Researcher: The target is an acylphosphatase-like domain-containing protein from Parabasalia: MSATAYFTFHGHVQYAMFRQTIMRGAIKRGIEAGATNCTDDKNKVIATFRGDRAKIDDLVKTIGSGEVLNSWKAQVTSYEENKEGKAIEEHEVTNQNVDTIKWPGEVEIYIC

The starting design is a 66-residue minibinder: PYYTAEEAKGLSINEKLDLIEFLLKEAKKQGKPTGVSQEELGQAFDDQSADKAQEVIEKLLKALNQ

Folding the sequences together gives this model.
Amino acid sequence: MSATAYFTFHGHVQYAMFRQTIMRGAIKRGIEAGATNCTDDKNKVIATFRGDRAKIDDLVKTIGSGEVLNSWKAQVTSYEENKEGKAIEEHEVTNQNVDTIKWPGEVEIYIC
Amino acid sequence: PYYTAEEAKGLSINEKLDLIEFLLKEAKKQGKPTGVSQEELGQAFDDQSADKAQEVIEKLLKALNQ
Repeated sequence: MSATAYFTFHGHVQYAMFRQTIMRGAIKRGIEAGATNCTDDKNKVIATFRGDRAKIDDLVKTIGSGEVLNSWKAQVTSYEENKEGKAIEEHEVTNQNVDTIKWPGEVEIYIC
Repeated sequence: PYYTAEEAKGLSINEKLDLIEFLLKEAKKQGKPTGVSQEELGQAFDDQSADKAQEVIEKLLKALNQ
């Protein structure tokens, strides 16, 4: 049975290809994801995940580890689960569009 | 080959981002400093911002003309 979970990530998470990194981690685990840069705080990204709860938790723990995630220095300093959030299709970046967005050609993902 | 700054204004966001990567490669080949920070590049790509991308293109073209 699928679960839906909402999270907020804090850190160096905008302008660092963090949302691309989330989507690669989600695709790797067979879960759905969406993520949006918060316009009111450049250190804040909101995300929605849908799928196997254990796999959602593994992704969140991995990307929220505090380690530098990619060659653009994406790094989460804290995160929390929210009671509600956007539907996946309302997010700026999702599993469905991550491969149509023009990312920089040299994004090395260390951890996802 | 690359555009003038004026010619670049008519490009789509994806074409602007392609041009940025080309110009960065050209500046690296020529050993020229560009004045473009990783933060500026990140904003252009992450926001998919045509205005930010145009600003970056103009800096790169200026650097390559020095």

How does it sit?

Modeller: All structures and outcomes here are predictions, so experiments might show something different. Two binder helices lie against target loops. On helix 2, Leu17, Asp18 and Glu21 meet target Lys102. On helix 3, Gln38 and Leu41 rest on target Trp72, Gln43 on Tyr15, and Phe45 on Lys102, Trp103 and Pro104. Binder Asp46 pairs with target Arg19 and hydrogen-bonds to Asn37 and the Tyr15 backbone.

Researcher: What does the first trial, aspartate 18 to lysine, do?

Modeller: It scores far below the starting design, our parent until something beats it. Asp18 forms a salt bridge with target Lys102, whereas the variant has no reliable placement. Two positive charges probably repel.

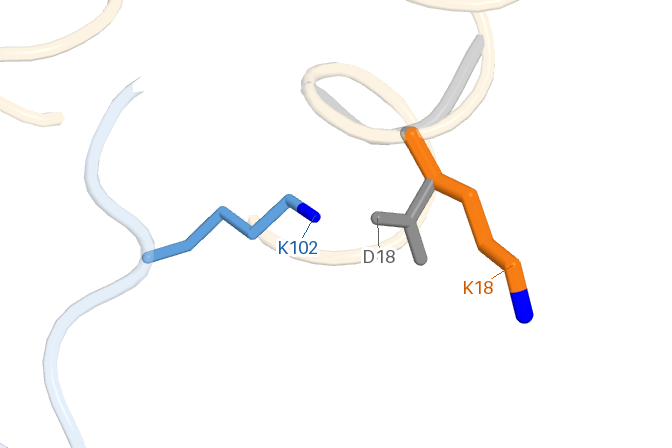
Aspartate 18 to lysine near target Lys102, overlaid on the parent's pose, with the old side chain gray, the new orange and the target blue. These views use one predicted model apiece and draw its polar contacts as dashes; a bond that most other predictions lack is treated as absent in the text.

Researcher: And glutamine 43 to phenylalanine?

Modeller: The modelled interface deteriorates sharply. Gln43 lies against target Tyr15, and a rigid ring may fit there less easily than a flexible chain, though the variant's position is too uncertain to tell.

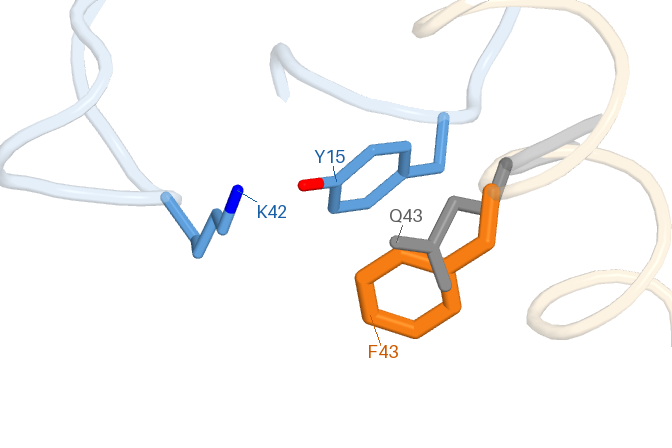
Glutamine 43 to phenylalanine, with target Tyr15 and Lys42.

Researcher: What about alanine 8 to threonine with glycine 42 to glutamate?

Modeller: That is expected to be a much weaker binder, with no dependable pose. Ala8 has no steady target contact, while Gly42 grazes target Tyr15, Met17 and Trp72. A charge among those nonpolar groups is the likelier problem, but the edits aren't separated.

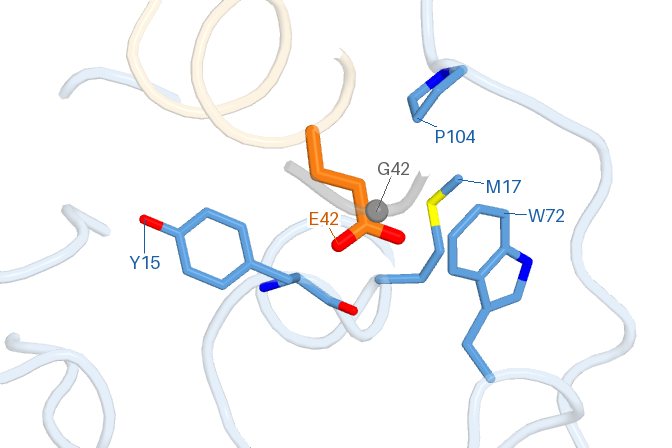
Glycine 42 to glutamate, with target Tyr15, Met17, Trp72 and Pro104.

Researcher: Proline 1 to serine, together with aspartate 51 to isoleucine?

Modeller: The modelled interface improves, and this becomes the parent. Neither position steadily touches the target, before or after. Binder Asn14 gains contact with target Lys102, and binder Glu21 loses its salt bridge there, but neither shift clearly explains the gain.

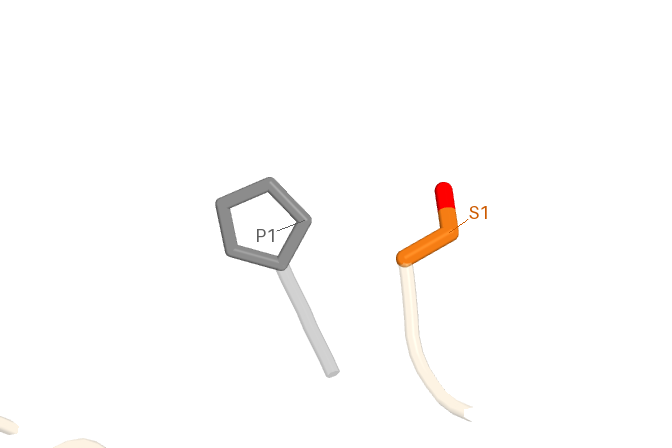
Proline 1 to serine, with no target residue close enough to draw.

Researcher: How does aspartate 47 to glycine fare?

Modeller: Far below the parent, and without a trustworthy pose. In the parent, Asp47 touches and hydrogen-bonds to target Tyr15. Glycine has no side chain for either job and may also loosen the helix.

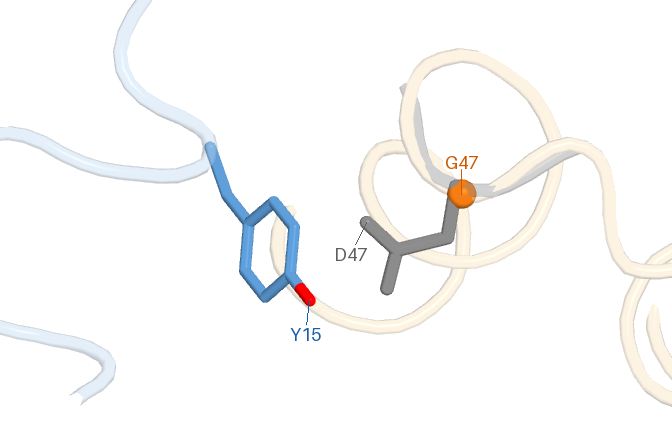
Aspartate 47 to glycine, overlaid on the parent's pose, with target Tyr15.

Researcher: Leucine 17 to alanine?

Modeller: A much weaker binder is expected, and its placement is uncertain. Leu17 leans on target Lys102, whose long hydrocarbon stem suits a nonpolar partner. Alanine is probably too short to reach.

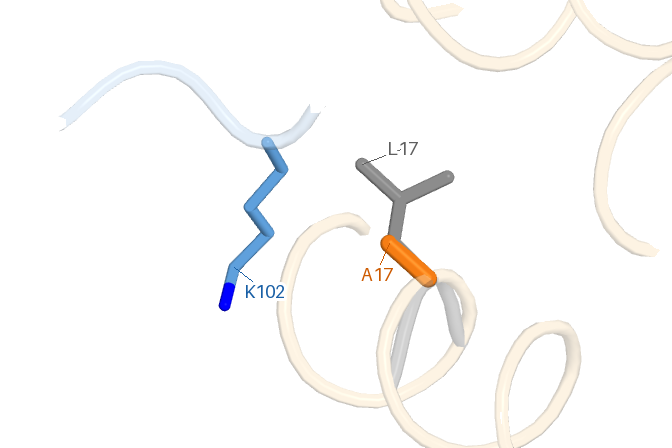
Leucine 17 to alanine, overlaid on the parent's pose, with target Lys102.

Researcher: What follows from glutamine 38 to serine?

Modeller: The modelled interface deteriorates badly, leaving no convincing pose. The parent's Gln38 touches target Tyr15 and Trp72 and hydrogen-bonds to both backbones and to His12. Serine is polar too, but presumably cannot span that network.

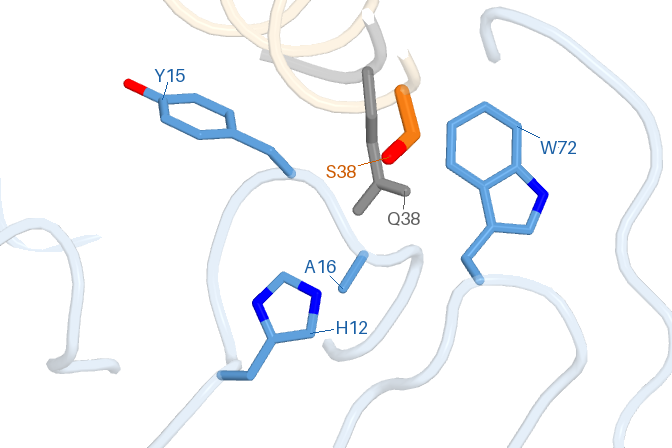
Glutamine 38 to serine, with target His12, Tyr15, Ala16 and Trp72.

Researcher: And glutamine 38 to isoleucine with phenylalanine 45 to tyrosine?

Modeller: The pair scores far below the parent and cannot be placed reliably. Isoleucine lacks the hydrogen-bonding amide of Gln38, while tyrosine adds a hydroxyl where Phe45 meets target Lys102, Trp103 and Pro104. Either could be responsible.

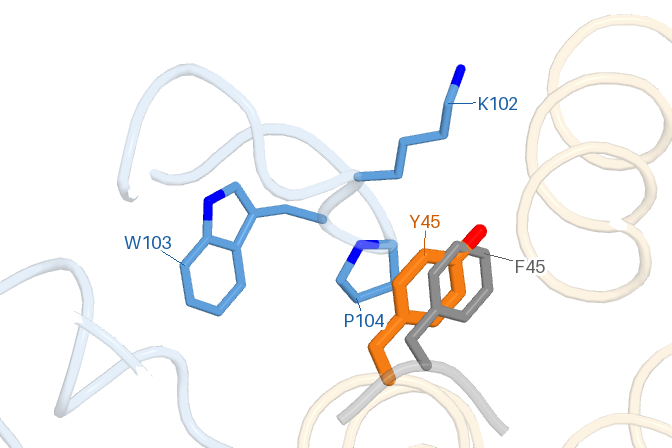
Phenylalanine 45 to tyrosine, with target Lys102, Trp103 and Pro104.

Researcher: Glutamate 39 to aspartate, plus aspartate 47 to tyrosine?

Modeller: This is expected to be a far weaker binder, with its pose in doubt. Both original residues touch target Tyr15. The shorter side chain at 39 may lose contact, or the ring at 47 may crowd the site.

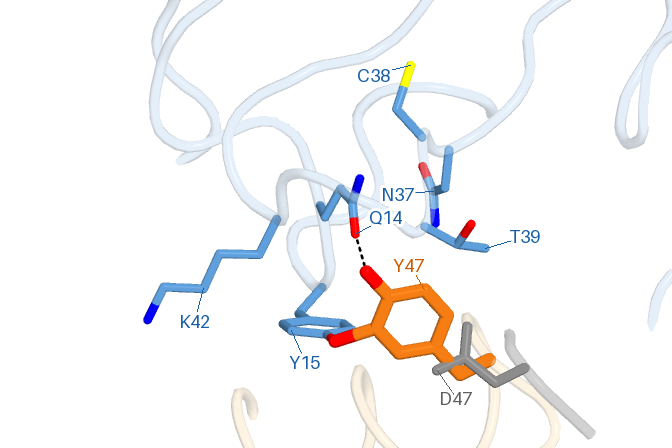
Aspartate 47 to tyrosine, with target Gln14, Tyr15, Asn37, Cys38, Thr39 and Lys42.

Researcher: What does leucine 24 to glutamate do?

Modeller: The modelled interface deteriorates greatly, and no clear pose emerges. Leu24 only brushes target Pro104, so lost contact explains little. A charge here might disturb the binder's own packing.

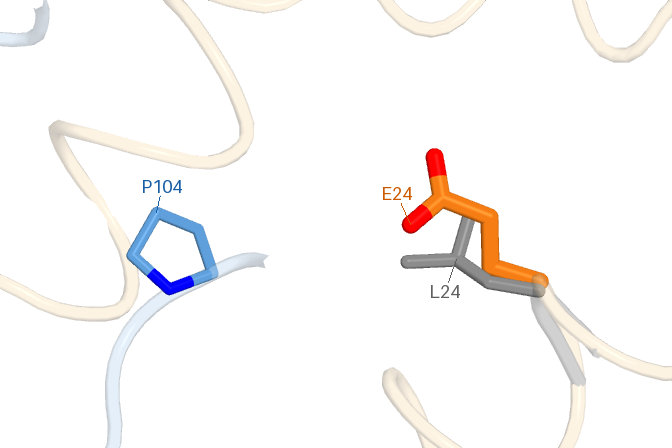
Leucine 24 to glutamate, overlaid on the parent's pose, with target Pro104.

Researcher: And glycine 42 to alanine?

Modeller: It scores above the parent and replaces it. Glycine hardly reaches target Tyr15, whereas alanine's methyl group nestles against both Tyr15 and Pro104. It probably fills a small nonpolar gap, and alanine also favors helices.

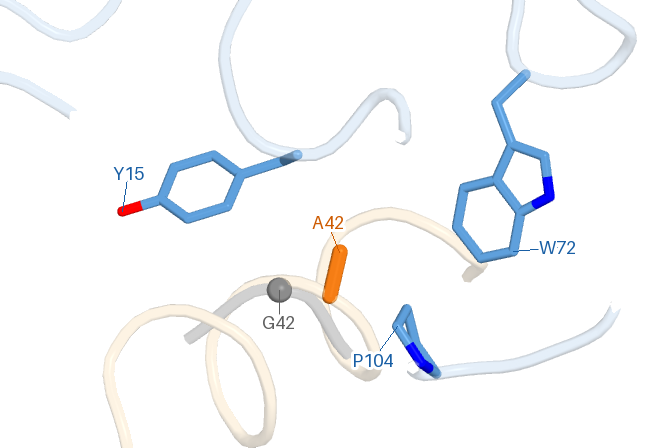
Glycine 42 to alanine, with target Tyr15, Trp72 and Pro104.

Researcher: Alanine 42 to glycine, with glutamine 43 to methionine?

Modeller: That is expected to be a weaker binder. Met43 still touches target Tyr15, but Gly42 gives up the methyl's packing, and binder Asp47 loses its hydrogen bond to Tyr15. Binder Glu21 regains contacts with target Lys102, Pro104 and Gly105, apparently without compensating.

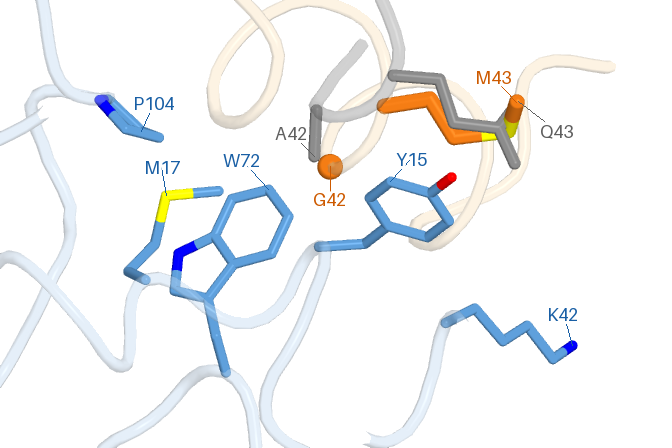
Alanine 42 to glycine and glutamine 43 to methionine, with target Tyr15, Met17, Lys42, Trp72 and Pro104.

Researcher: How about leucine 19 to glutamine?

Modeller: The variant scores far below the parent. Neither residue has steady target contact, so the interface offers no explanation. Leucine may help hold the binder's helices together.

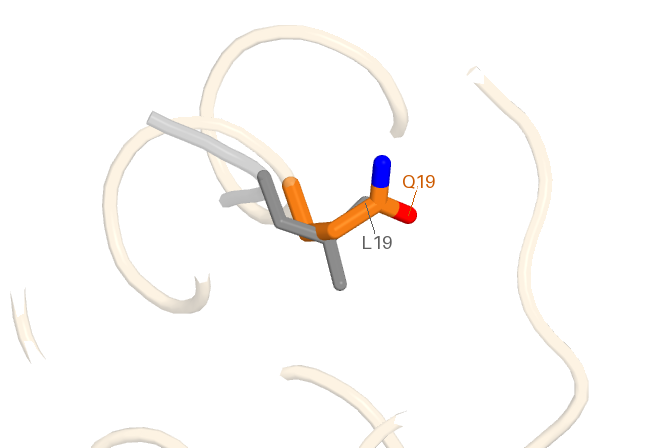
Leucine 19 to glutamine, with no target residue near enough to show.

Researcher: Alanine 42 to aspartate, with glutamine 43 to methionine?

Modeller: The modelled interface deteriorates severely, with no reliable pose. Met43 alongside Gly42 fared less badly, which implicates Asp42. It probably buries a charge where alanine meets target Tyr15 and Pro104.

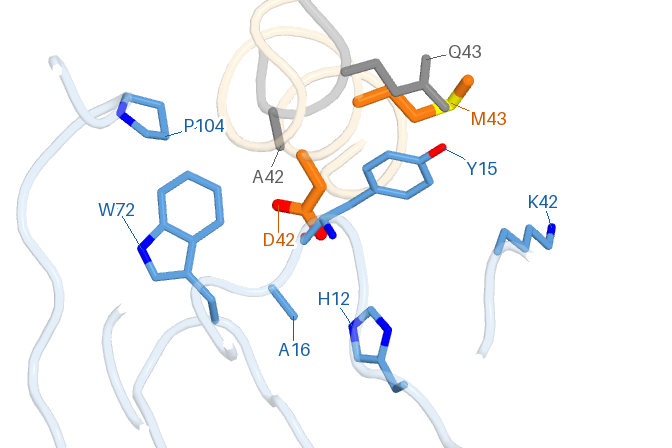
Alanine 42 to aspartate and glutamine 43 to methionine, with target His12, Tyr15, Ala16, Lys42, Trp72 and Pro104.

Researcher: And alanine 42 to glutamate, with glutamine 43 to glutamate?

Modeller: Expect a much weaker binder, again without a settled position. Both original residues lie against target Tyr15. The edits aren't separated, but every variant with an acid at binder position 42 has fared poorly.

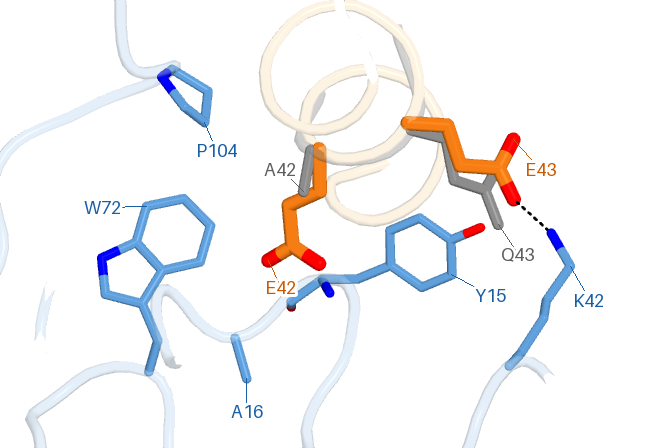
Alanine 42 and glutamine 43, each to glutamate, with target Tyr15, Ala16, Lys42, Trp72 and Pro104.

Researcher: What of glutamate 21 to asparagine, with alanine 42 to glycine?

Modeller: The modelled interface improves, giving a new parent. Glu21 only skims target Lys102 and Trp103, but Asn21 hydrogen-bonds to the Trp103 and Gly105 backbones and rests on Pro104. Binder Lys28 gains a salt bridge with target Glu106, and binder Gln38 bonds to the target's Ser71 backbone. Restoring Gly42 alone would recreate an earlier, lower-scoring parent, so the credit goes to Asn21, whose short amide seems to suit this loop.

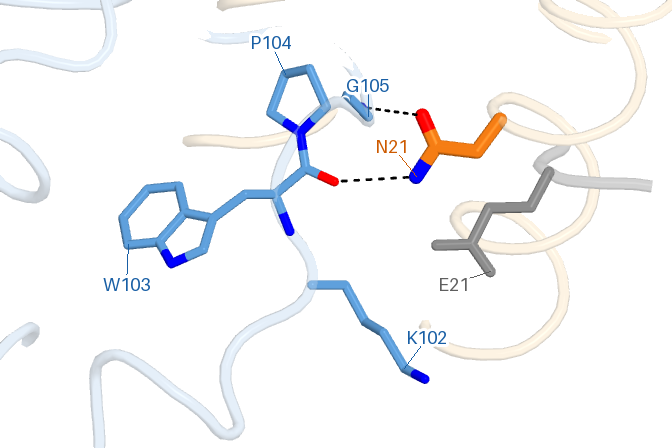
Glutamate 21 to asparagine, with target Lys102, Trp103, Pro104 and Gly105.

Researcher: And phenylalanine 45 to valine?

Modeller: It is expected to be a stronger binder, and the edit is kept. Valine loses the ring's contact with target Lys102 but holds Trp103 and Pro104, while binder Leu17 now reaches Pro104 too. The smaller side chain may let the loop settle closer.

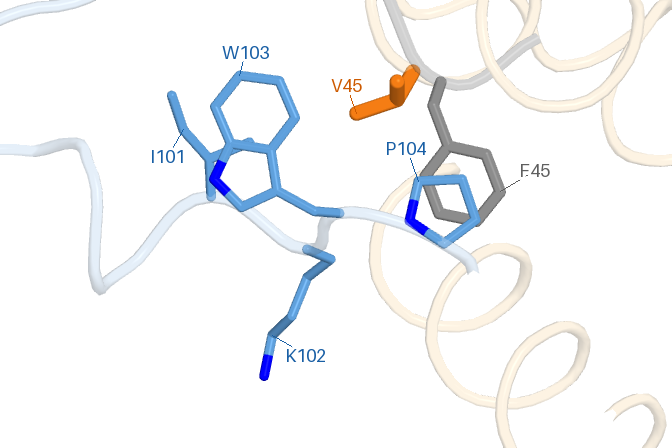
Phenylalanine 45 to valine, with target Ile101, Lys102, Trp103 and Pro104.

Researcher: Which design is best overall?

Modeller: That one, carrying Ser1, Asn21, Val45 and Ile51. It scores far above the start, with a confidently modelled interface. Its sequence is: SYYTAEEAKGLSINEKLDLINFLLKEAKKQGKPTGVSQEELGQAVDDQSAIKAQEVIEKLLKALNQ

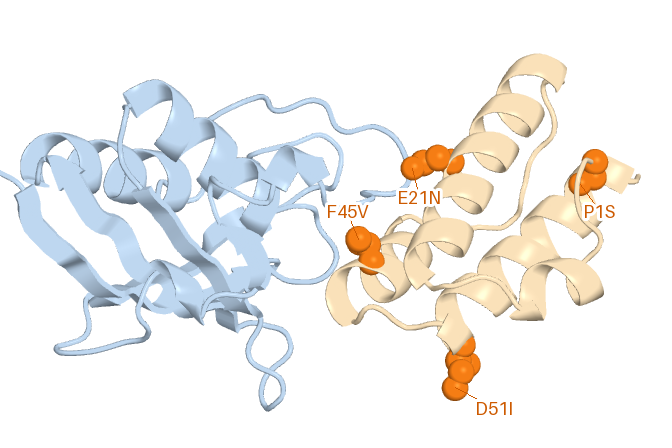
The final complex, with the target pale blue, the binder pale orange and side chains that differ from the start as orange spheres.

Researcher: So what does this target want from a binder?

Modeller: Along the target's Lys102 to Glu106 loop, the predictions favor a binder with leucine at 17, an acid at 18, asparagine at 21 for backbone hydrogen bonds, and compact, nonpolar valine at 45. Binder Lys28 adds a salt bridge.

Around target Tyr15 and Trp72, they favor a long amide at binder position 38, glutamine at 43, hydrogen-bonding aspartate at 47 and a tiny residue at 42, where alanine beats glycine before Asn21 is introduced. Binder Leu41 on target Trp72 and binder Asp46 against target Arg19 also carry the interface, though neither is varied.

They disfavor a positive charge at binder position 18, acids at 42, phenylalanine at 43, trimming 17, 38 or 47, and polar replacements for Leu19 or Leu24, even though those two have little or no target contact.